A phenylalanine, set in a helix with a histidine beside it, is the landmark of the site studied here. It belongs to the target, a DUF1476 domain-containing protein from Rhizobium, and the binder is a nanobody.

Target sequence: MGIIDEREEALEKEYIMKLERSFHIRARRDRMLARWAAELIGRNDFDVYFDEVISAGLLTSGDEKVFKKVLSDLQYADLAIDAQTVREKMEQLLLEAVRSLDEAG

Starting nanobody: EVQLVESGGRLVRTGGSLRLSCAASGSTFGTYFTGWFRQAPGKEREVVALIFGPSSPAWHADFVKGRFTISRDNAKNTVYLQMNSLKPEDTAVYYCAAFDLYELKSYWGQGTQVTVSS

A model of the two together, with the target as the first chain:
Amino acid sequence: MGIIDEREEALEKEYIMKLERSFHIRARRDRMLARWAAELIGRNDFDVYFDEVISAGLLTSGDEKVFKKVLSDLQYADLAIDAQTVREKMEQLLLEAVRSLDEAG
Amino acid sequence: EVQLVESGGRLVRTGGSLRLSCAASGSTFGTYFTGWFRQAPGKEREVVALIFGPSSPAWHADFVKGRFTISRDNAKNTVYLQMNSLKPEDTAVYYCAAFDLYELKSYWGQGTQVTVSS
């Protein structure tokens, strides 16, 4: 088409790449978070637990539903782990997920 | 390599229903995220619904809640989007996508046009 169509296509491609990166970062963070929480809870069904965690935080709900899910599971298991600890772990693991994705490139 | 082919998009009237299909060829995509996205002219592509993993938990965007349902048929390697109570604002190109969470690979279909008339 024309020059405008090429610019719009380039902008769309950049947006899609940014979206794809956000999925991969979230998935890496949530896998590490699920492993951490599952070990504390004593769940041996790690893949099932990861499915529960990742589905709670699907793209548009942000981190809050993942946070509430994990905190609720820890509290249900009678673990004395407070909300601040879970939020700090999520922040730590987000940074680790970004670093590991950048190093893989 | 995974290839995704959408089908089912067409012109429907407001209040109508439509089912989109996304068939995968090559590797199966039942182990990771698969979903539907849409893009109206002049707007950014937005997520409509996602389905994840072998247990197939699903998520739907608020703007389609109660109207659209994502599902998967693992035997056919196909993901569906059932769209009910369609509105003119649902008019868009609908894309199927799959995201491999371990290999850092993303696959997109070519899109299927859905047009909802007044």

Each mutant is made from the best design so far, the incumbent, and is compared with it. All substitutions are in the binder. The interfaces and the changes in binding are computed, and none has been measured.

## Mutant 1: F99Y/L104K

The starting nanobody cannot be placed reliably on the target, so its CDR3 residues Phe99 and Leu104 have no known partners. What happens when F99Y/L104K gives one a hydroxyl and the other a positive charge?

Predicted binding is weaker. The mutant's position is uncertain too, leaving no contacts to explain the loss or to separate the substitutions.

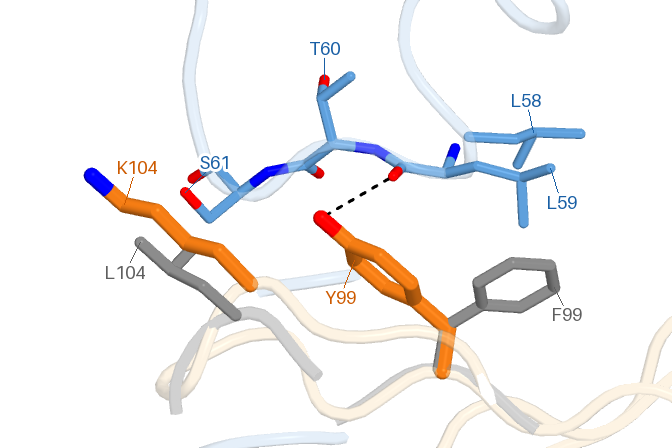
F99Y/L104K, with the old binder laid onto the new pose, old side chains in gray, new ones in orange, and target Leu58, Leu59, Thr60 and Ser61 in blue. These views use one predicted model apiece and draw its polar contacts as dashes; only those that persist from model to model count as bonds in the text.

## Mutant 2: S106R

Binder Ser106, also in CDR3, likewise has no assignable contacts. How does the long, charged side chain of S106R fare?

It weakens predicted binding. Again no dependable pose emerges, so the cause stays open, and the starting design remains the incumbent.

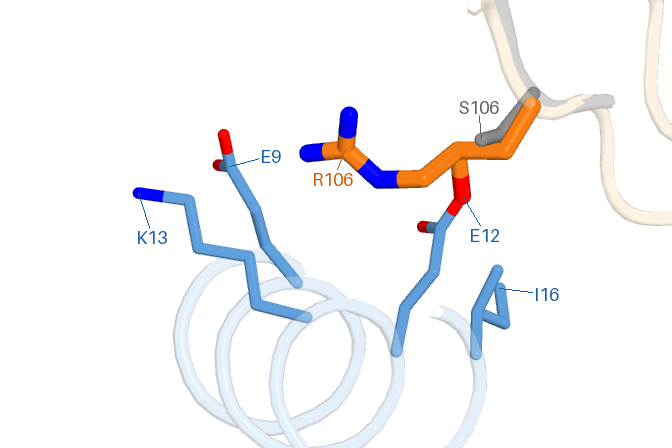
S106R, with the old binder laid onto the new pose, near target Glu9, Glu12, Lys13 and Ile16.

## Mutant 3: F33L/K105R

F33L/K105R trades an aromatic ring in CDR1 for a smaller branched side chain, and one basic residue in CDR3 for another. Neither old residue has known partners. Which way does the prediction move?

Predicted binding is stronger, and this mutant becomes the incumbent. A defined pose appears, with binder Leu33 against target Phe23, Leu58 and Leu59, while binder Arg105 only grazes target His24. Leucine may fit that hydrophobic patch better than a rigid ring, but the substitutions arrive together and neither can claim the gain alone.

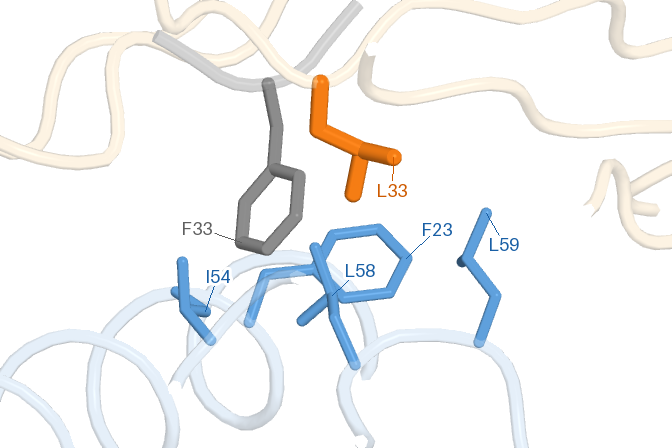
F33L beside target Phe23, Ile54, Leu58 and Leu59.

## Mutant 4: F99Y/L104N

In the incumbent, binder Phe99 lies against target Glu20 and Phe23, and binder Leu104 rests on target His24. What follows when F99Y/L104N makes both more polar?

Predicted binding becomes much weaker, and the pose is no longer well defined. Burying polar groups without hydrogen-bond partners is costly, which could be the trouble at either position.

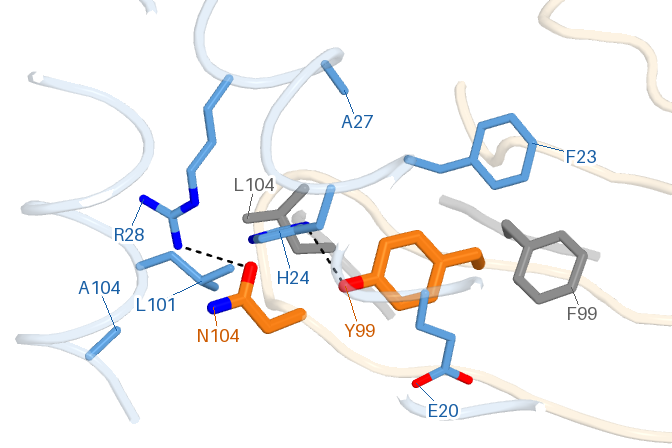
F99Y/L104N with target residues including Glu20, Phe23, His24 and Arg28.

## Mutant 5: L101A/L104E

Binder Leu101 in CDR3 contacts target Phe23 and Ala27, and binder Leu104 contacts target His24. L101A/L104E shortens the first and makes the second acidic. What is the net effect?

The result is weaker predicted binding, despite attractive new contacts. Binder Glu104 forms salt bridges with target Arg28 and Arg31, and binder Ser106 hydrogen-bonds to target His24. Binder Ala101 meets target Phe23 and Phe50, with a backbone hydrogen bond to target Arg31. However, binder Leu50 leaves target Phe23. Salt bridges near solvent often yield little, and these may not repay the loss of leucine packing.

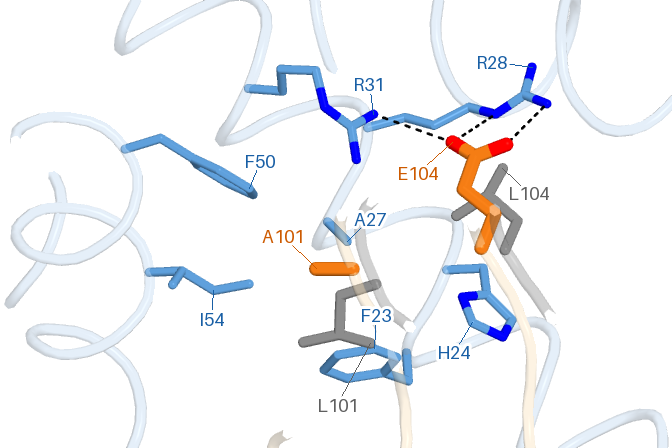
L101A/L104E among target Phe23, His24, Arg28, Arg31 and Phe50.

## Mutant 6: L101A/Y102R

Next to binder Leu101, which covers target Phe23 and Ala27, binder Tyr102 leans on target Arg31. How does L101A/Y102R compare with the incumbent?

Its predicted binding is far weaker, with no trustworthy placement. An arginine facing target Arg31 could be repelled, and the alanine removes hydrophobic surface, but their shares of the loss cannot be separated.

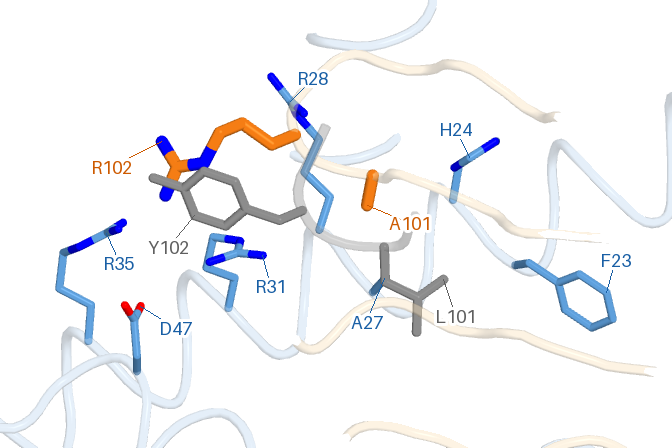
L101A/Y102R near target Phe23, Ala27, Arg31, Arg35 and Asp47.

## Mutant 7: L101N

L101N keeps roughly the size of binder Leu101 but offers an amide to target Phe23 and Ala27. How does the site respond?

Predicted binding weakens sharply, and the binder has no settled position. Since size changes little, the likely cause is polarity: a phenyl ring and a methyl group cannot replace the water an amide gives up on burial.

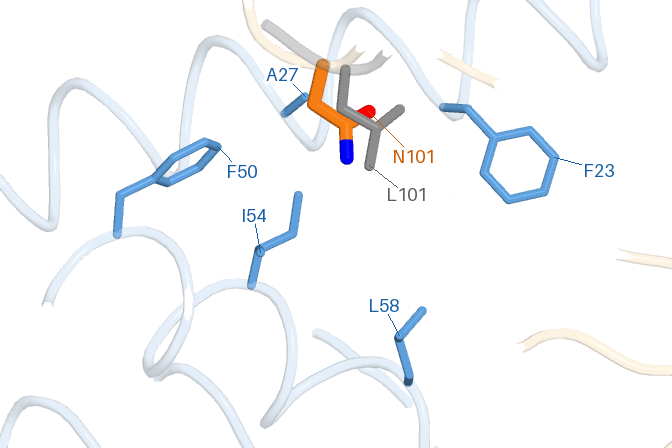
L101N with target Phe23, Ala27, Phe50, Ile54 and Leu58.

## Mutant 8: S56R

Binder Ser56 in CDR2 only brushes target Ser55. What does the longer reach of S56R do?

It makes predicted binding weaker. The arginine finds no lasting partner. Elsewhere, binder Phe37, Gln39 and Ser106 pick up target Phe23, Glu12 and His24 respectively, while binder Phe99 loses target Glu20. This suggests a shifted pose, though the contacts do not clearly explain the loss.

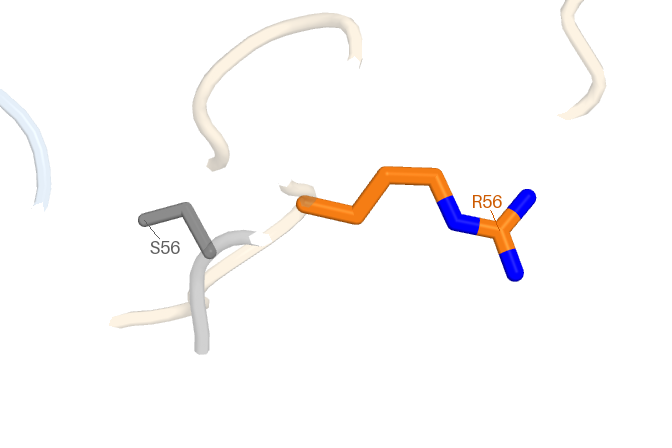
S56R, with the old binder laid onto the new pose and no target residue close enough to draw.

## Mutant 9: L101Y

L101Y places a large aromatic side chain where binder Leu101 meets target Phe23 and Ala27. Is predicted binding stronger or weaker?

The prediction is weaker binding. The tyrosine keeps target Ala27 and reaches target Phe50 and Ile54, but gives up target Phe23. Binder Phe52, Trp59 and Leu104 gain contacts, whereas binder Leu33 and Leu50 lose target Leu58 and Leu59 respectively. The larger ring probably fits only by disturbing the packing around it.

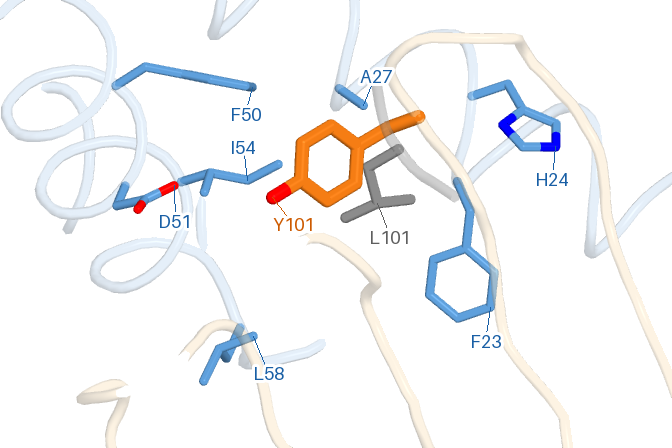
L101Y among target Phe23, Ala27, Phe50 and Ile54.

## Mutant 10: L104K

Binder Leu104 sits against target His24. What comes of making it a flexible cation with L104K alone?

Weaker binding is predicted, and the pose becomes uncertain. Lysine may cover the histidine ring less well than leucine does, although there are no reliable contacts to confirm this.

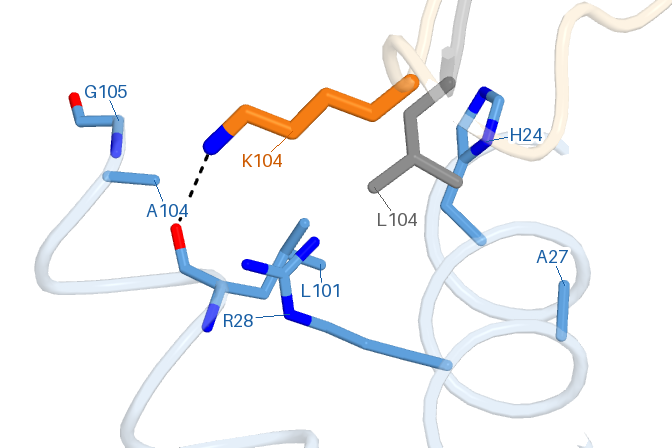
L104K near target His24, Ala27, Arg28 and Leu101.

## Mutant 11: R105A

Binder Arg105 makes only glancing contact with target His24. What happens when R105A cuts it back to a methyl group?

Predicted binding comes out weaker. Alanine still grazes the histidine, and binder Leu104 gains target Arg28, so the contacts do not account for the result. The arginine might act through the shape of CDR3 or through longer-range electrostatics.

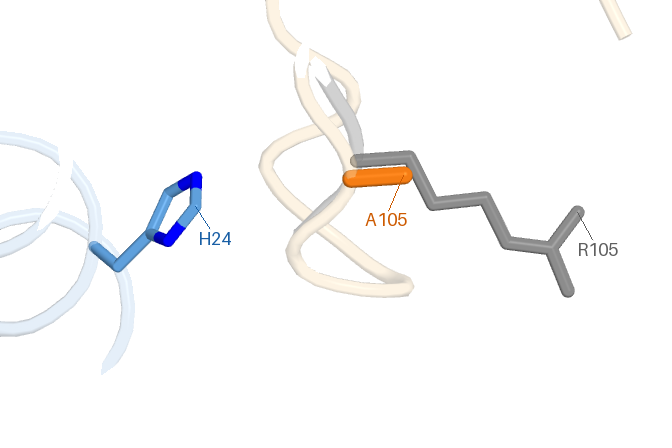
R105A beside target His24.

## Mutant 12: S56T/R105H

Binder Ser56 and Arg105 lightly touch target Ser55 and His24 respectively. S56T/R105H adds a methyl group to the first and puts a mostly neutral ring at the second. How does the pair do?

Together they weaken predicted binding. The threonine settles against target Ser55, while the new histidine stays marginal. Binder Phe52 moves from target Ser55 and Leu58 to target Asp51, and binder Phe99 loses target Glu20. Either that rearrangement or the missing arginine could be responsible.

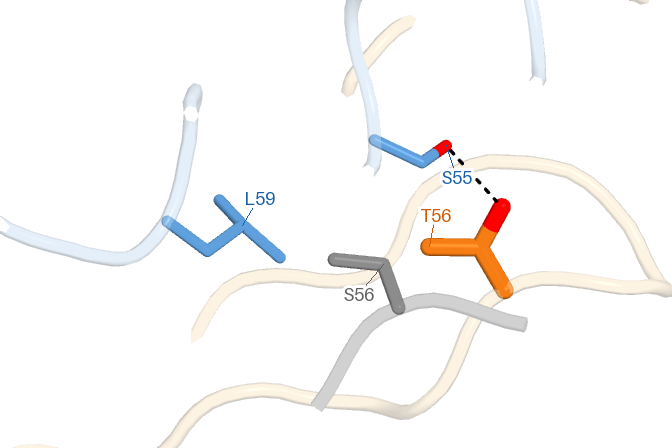
S56T with target Ser55 and Leu59.

## Mutant 13: L33F/L50R

Binder Leu33 touches target Phe23, Leu58 and Leu59, and binder Leu50 in CDR2 shares target Phe23 and Leu59. What does L33F/L50R do by restoring the original ring and adding a charge nearby?

Predicted binding is much weaker, and the defined pose disappears. Arginine is probably ill suited to this hydrophobic patch. The starting design also has Phe33 and lacks a clear pose, but this mutant does not isolate the ring's effect.

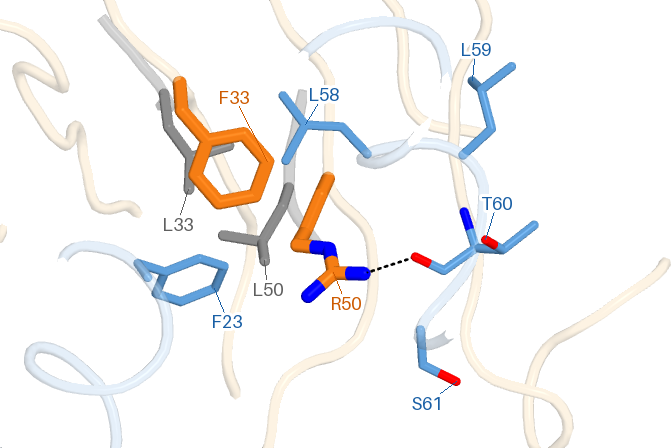
L33F/L50R near target Phe23, Leu58, Leu59 and Thr60.

## Mutant 14: L104R

L104R replaces binder Leu104, which rests on target His24, with a long side chain ending in a guanidinium group. What does the model make of it?

It predicts stronger binding, and L104R joins F33L/K105R in the incumbent. Binder Arg104 keeps target His24 and also reaches the target's own Leu101. Binder Phe37 gains target Phe23, binder Phe52 gains target Asp51, and binder Trp59 moves from target Leu59 to Leu58. Binder Leu33 and Leu50 release target Leu58 and Leu59 respectively.

Lysine here weakens predicted binding, so charge alone is an unlikely explanation. Arginine's greater reach and flat end may provide packing that lysine cannot.

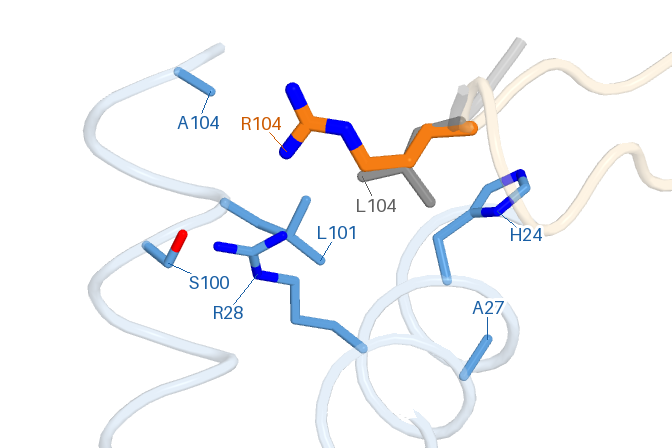
L104R among target His24, Ala27, Arg28 and Leu101.

## Mutant 15: T31Q/F52D

Binder Thr31 in CDR1 has no consistent partner, while binder Phe52 in CDR2 lies across target Asp51, Ile54 and Leu58. What is the effect of T31Q/F52D?

Far weaker binding is predicted, and the binder cannot be placed with confidence. F52D is the likelier cause, since it removes a ring from hydrophobic neighbours and brings a negative charge toward target Asp51. A contribution from T31Q cannot be excluded.

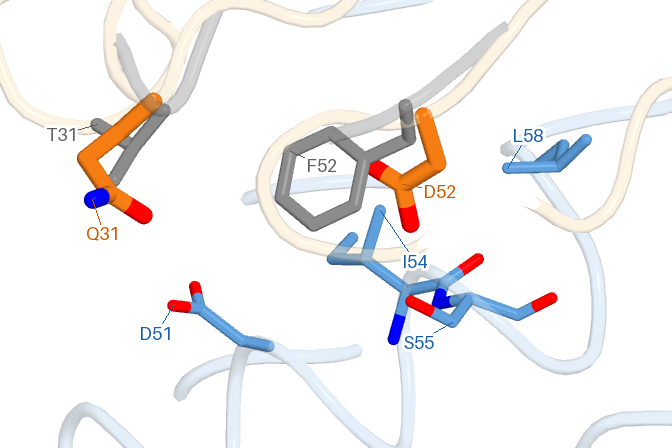
T31Q/F52D laid onto the earlier design's pose, with target Asp51, Ile54, Ser55 and Leu58.

## Mutant 16: S106A

In the current incumbent, binder Ser106 sits against target Glu20 and hydrogen-bonds to target His24. What happens when S106A removes its hydroxyl?

Predicted binding weakens greatly, and no reliable pose remains. Alanine is nearly the same size, so the lost hydrogen bond is the probable reason. It may help hold CDR3 against the target helix.

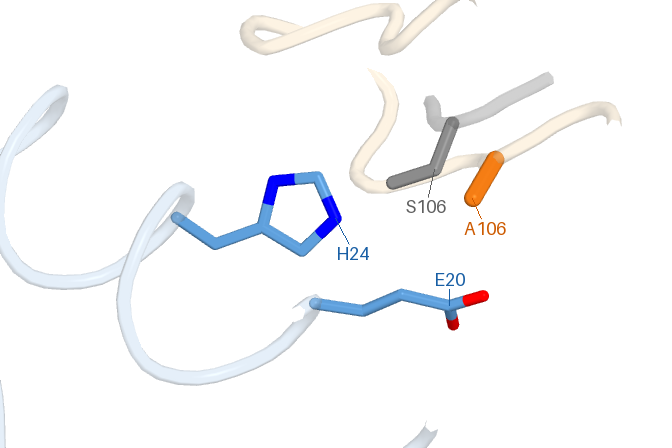
S106A beside target Glu20 and His24.

## Mutant 17: A58V

Binder Ala58 in CDR2 just reaches target Leu58. How does the added hydrophobic bulk of A58V fare?

It leaves predicted binding much weaker. The valine merely skims target Leu59. Binder Leu33 switches from target Leu59 to Leu58, binder Trp59 gains target Leu59, binder Phe99 slips from target His24 to Glu20, and binder Leu101 loses target Ile54. The branched side chain may displace the wider interface while adding little packing of its own.

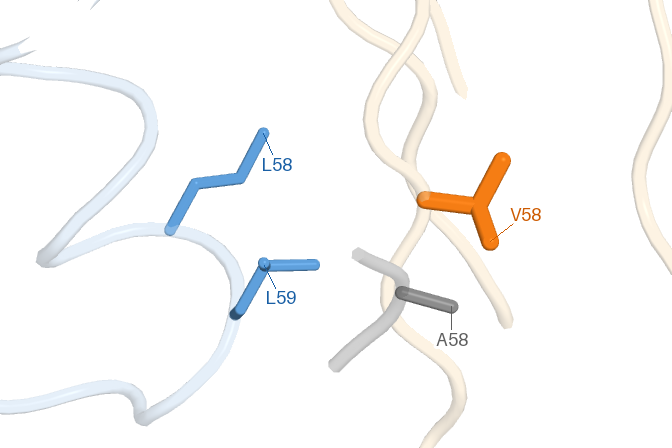
A58V with target Leu58 and Leu59.

## Mutant 18: P57V

The neighbouring binder residue, Pro57, has faint contact with target Ser55 and Leu58. What does a valine do here, in P57V?

Predicted binding grows stronger, and P57V is carried forward. Binder Val57 rests against target Ser55, although binder Gln39 loses its hydrogen bond to target Glu12. Closer packing may explain the gain, perhaps helped by freeing the CDR2 backbone from proline's ring.

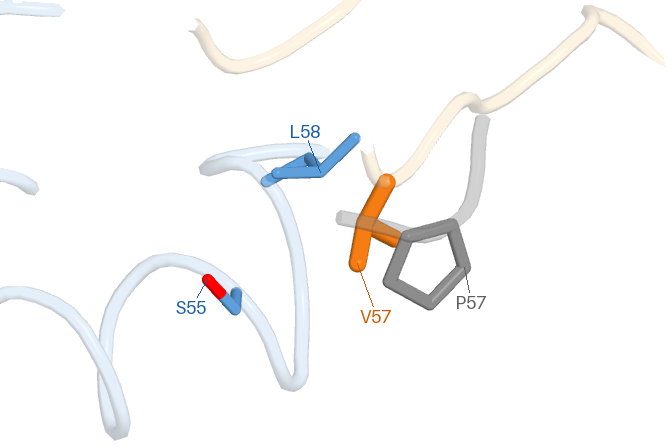
P57V beside target Ser55 and Leu58.

## Mutant 19: V57K

With binder Val57 now against target Ser55, V57K exchanges a compact side chain for a long, charged one. What is the outcome?

Predicted binding is far weaker. Lysine still contacts target Ser55, and binder Leu33 regains target Leu58, but binder Trp59 loses target Thr60 and binder Tyr102 loses target Asp47. Touching the serine is apparently not enough, and valine's compact shape may support the loop in a way lysine's does not.

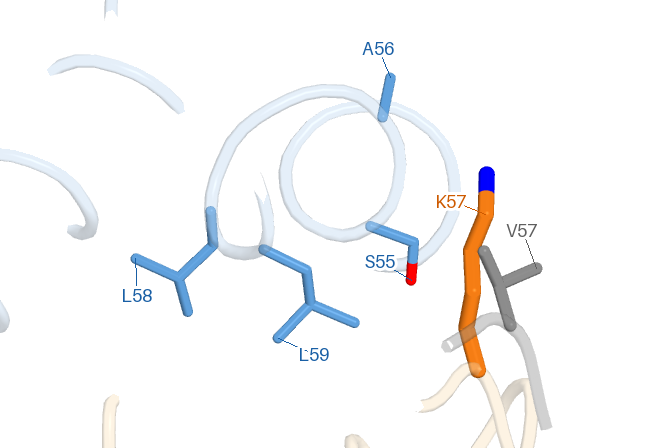
V57K near target Ser55, Ala56, Leu58 and Leu59.

## What the target wants

The best design is mutant 18, which carries F33L/P57V/L104R/K105R. Its predicted binding is far stronger than that of the start, and its modelled interface is moderately confident.

Final nanobody: EVQLVESGGRLVRTGGSLRLSCAASGSTFGTYLTGWFRQAPGKEREVVALIFGPSSVAWHADFVKGRFTISRDNAKNTVYLQMNSLKPEDTAVYYCAAFDLYERRSYWGQGTQVTVSS

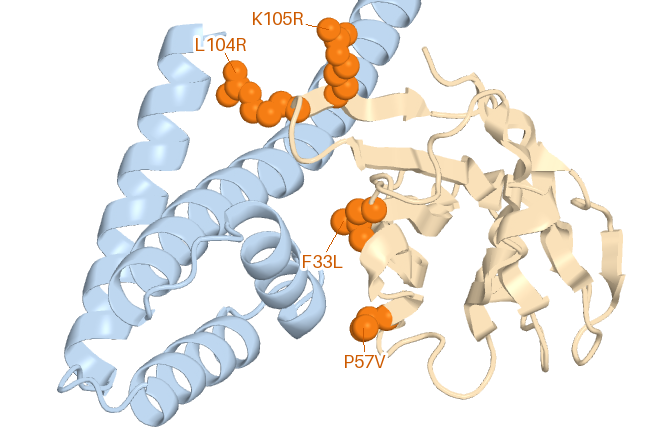
The whole final complex, with the target in pale blue, the binder in pale orange and the side chains that differ from the start as orange spheres.

The predictions favor a close hydrophobic fit over target Phe23, Ala27, Ile54, Leu58 and Leu59. The binder supplies it with leucines at 33, 50 and 101, flanked by the aromatic Phe37, Phe52 and Trp59. At binder position 101, leucine outperforms both a polar residue of similar size and a larger ring.

Around target His24, they favor binder Phe99 and Arg104 for packing and a small hydrogen-bonding serine at binder position 106. Arginine is preferred at binder position 105 despite its slight contact. Binder Tyr102 lies against target Arg31 and Phe50 and hydrogen-bonds to target Asp51 and the backbone of target Asp47. The framework contributes too, though no mutant tests it: binder Arg45 forms a salt bridge with target Glu12, and binder Trp108 covers target Ile16 and Leu19 while hydrogen-bonding to target Glu20.

Along the binder's CDR2 edge, the predictions favor serine at 56, valine at 57 and alanine at 58. They disfavor long cations at 56 and 57, added bulk at 58, lysine at 104, loss of the hydroxyl at 106, and polar or charged side chains facing the target's hydrophobic patch.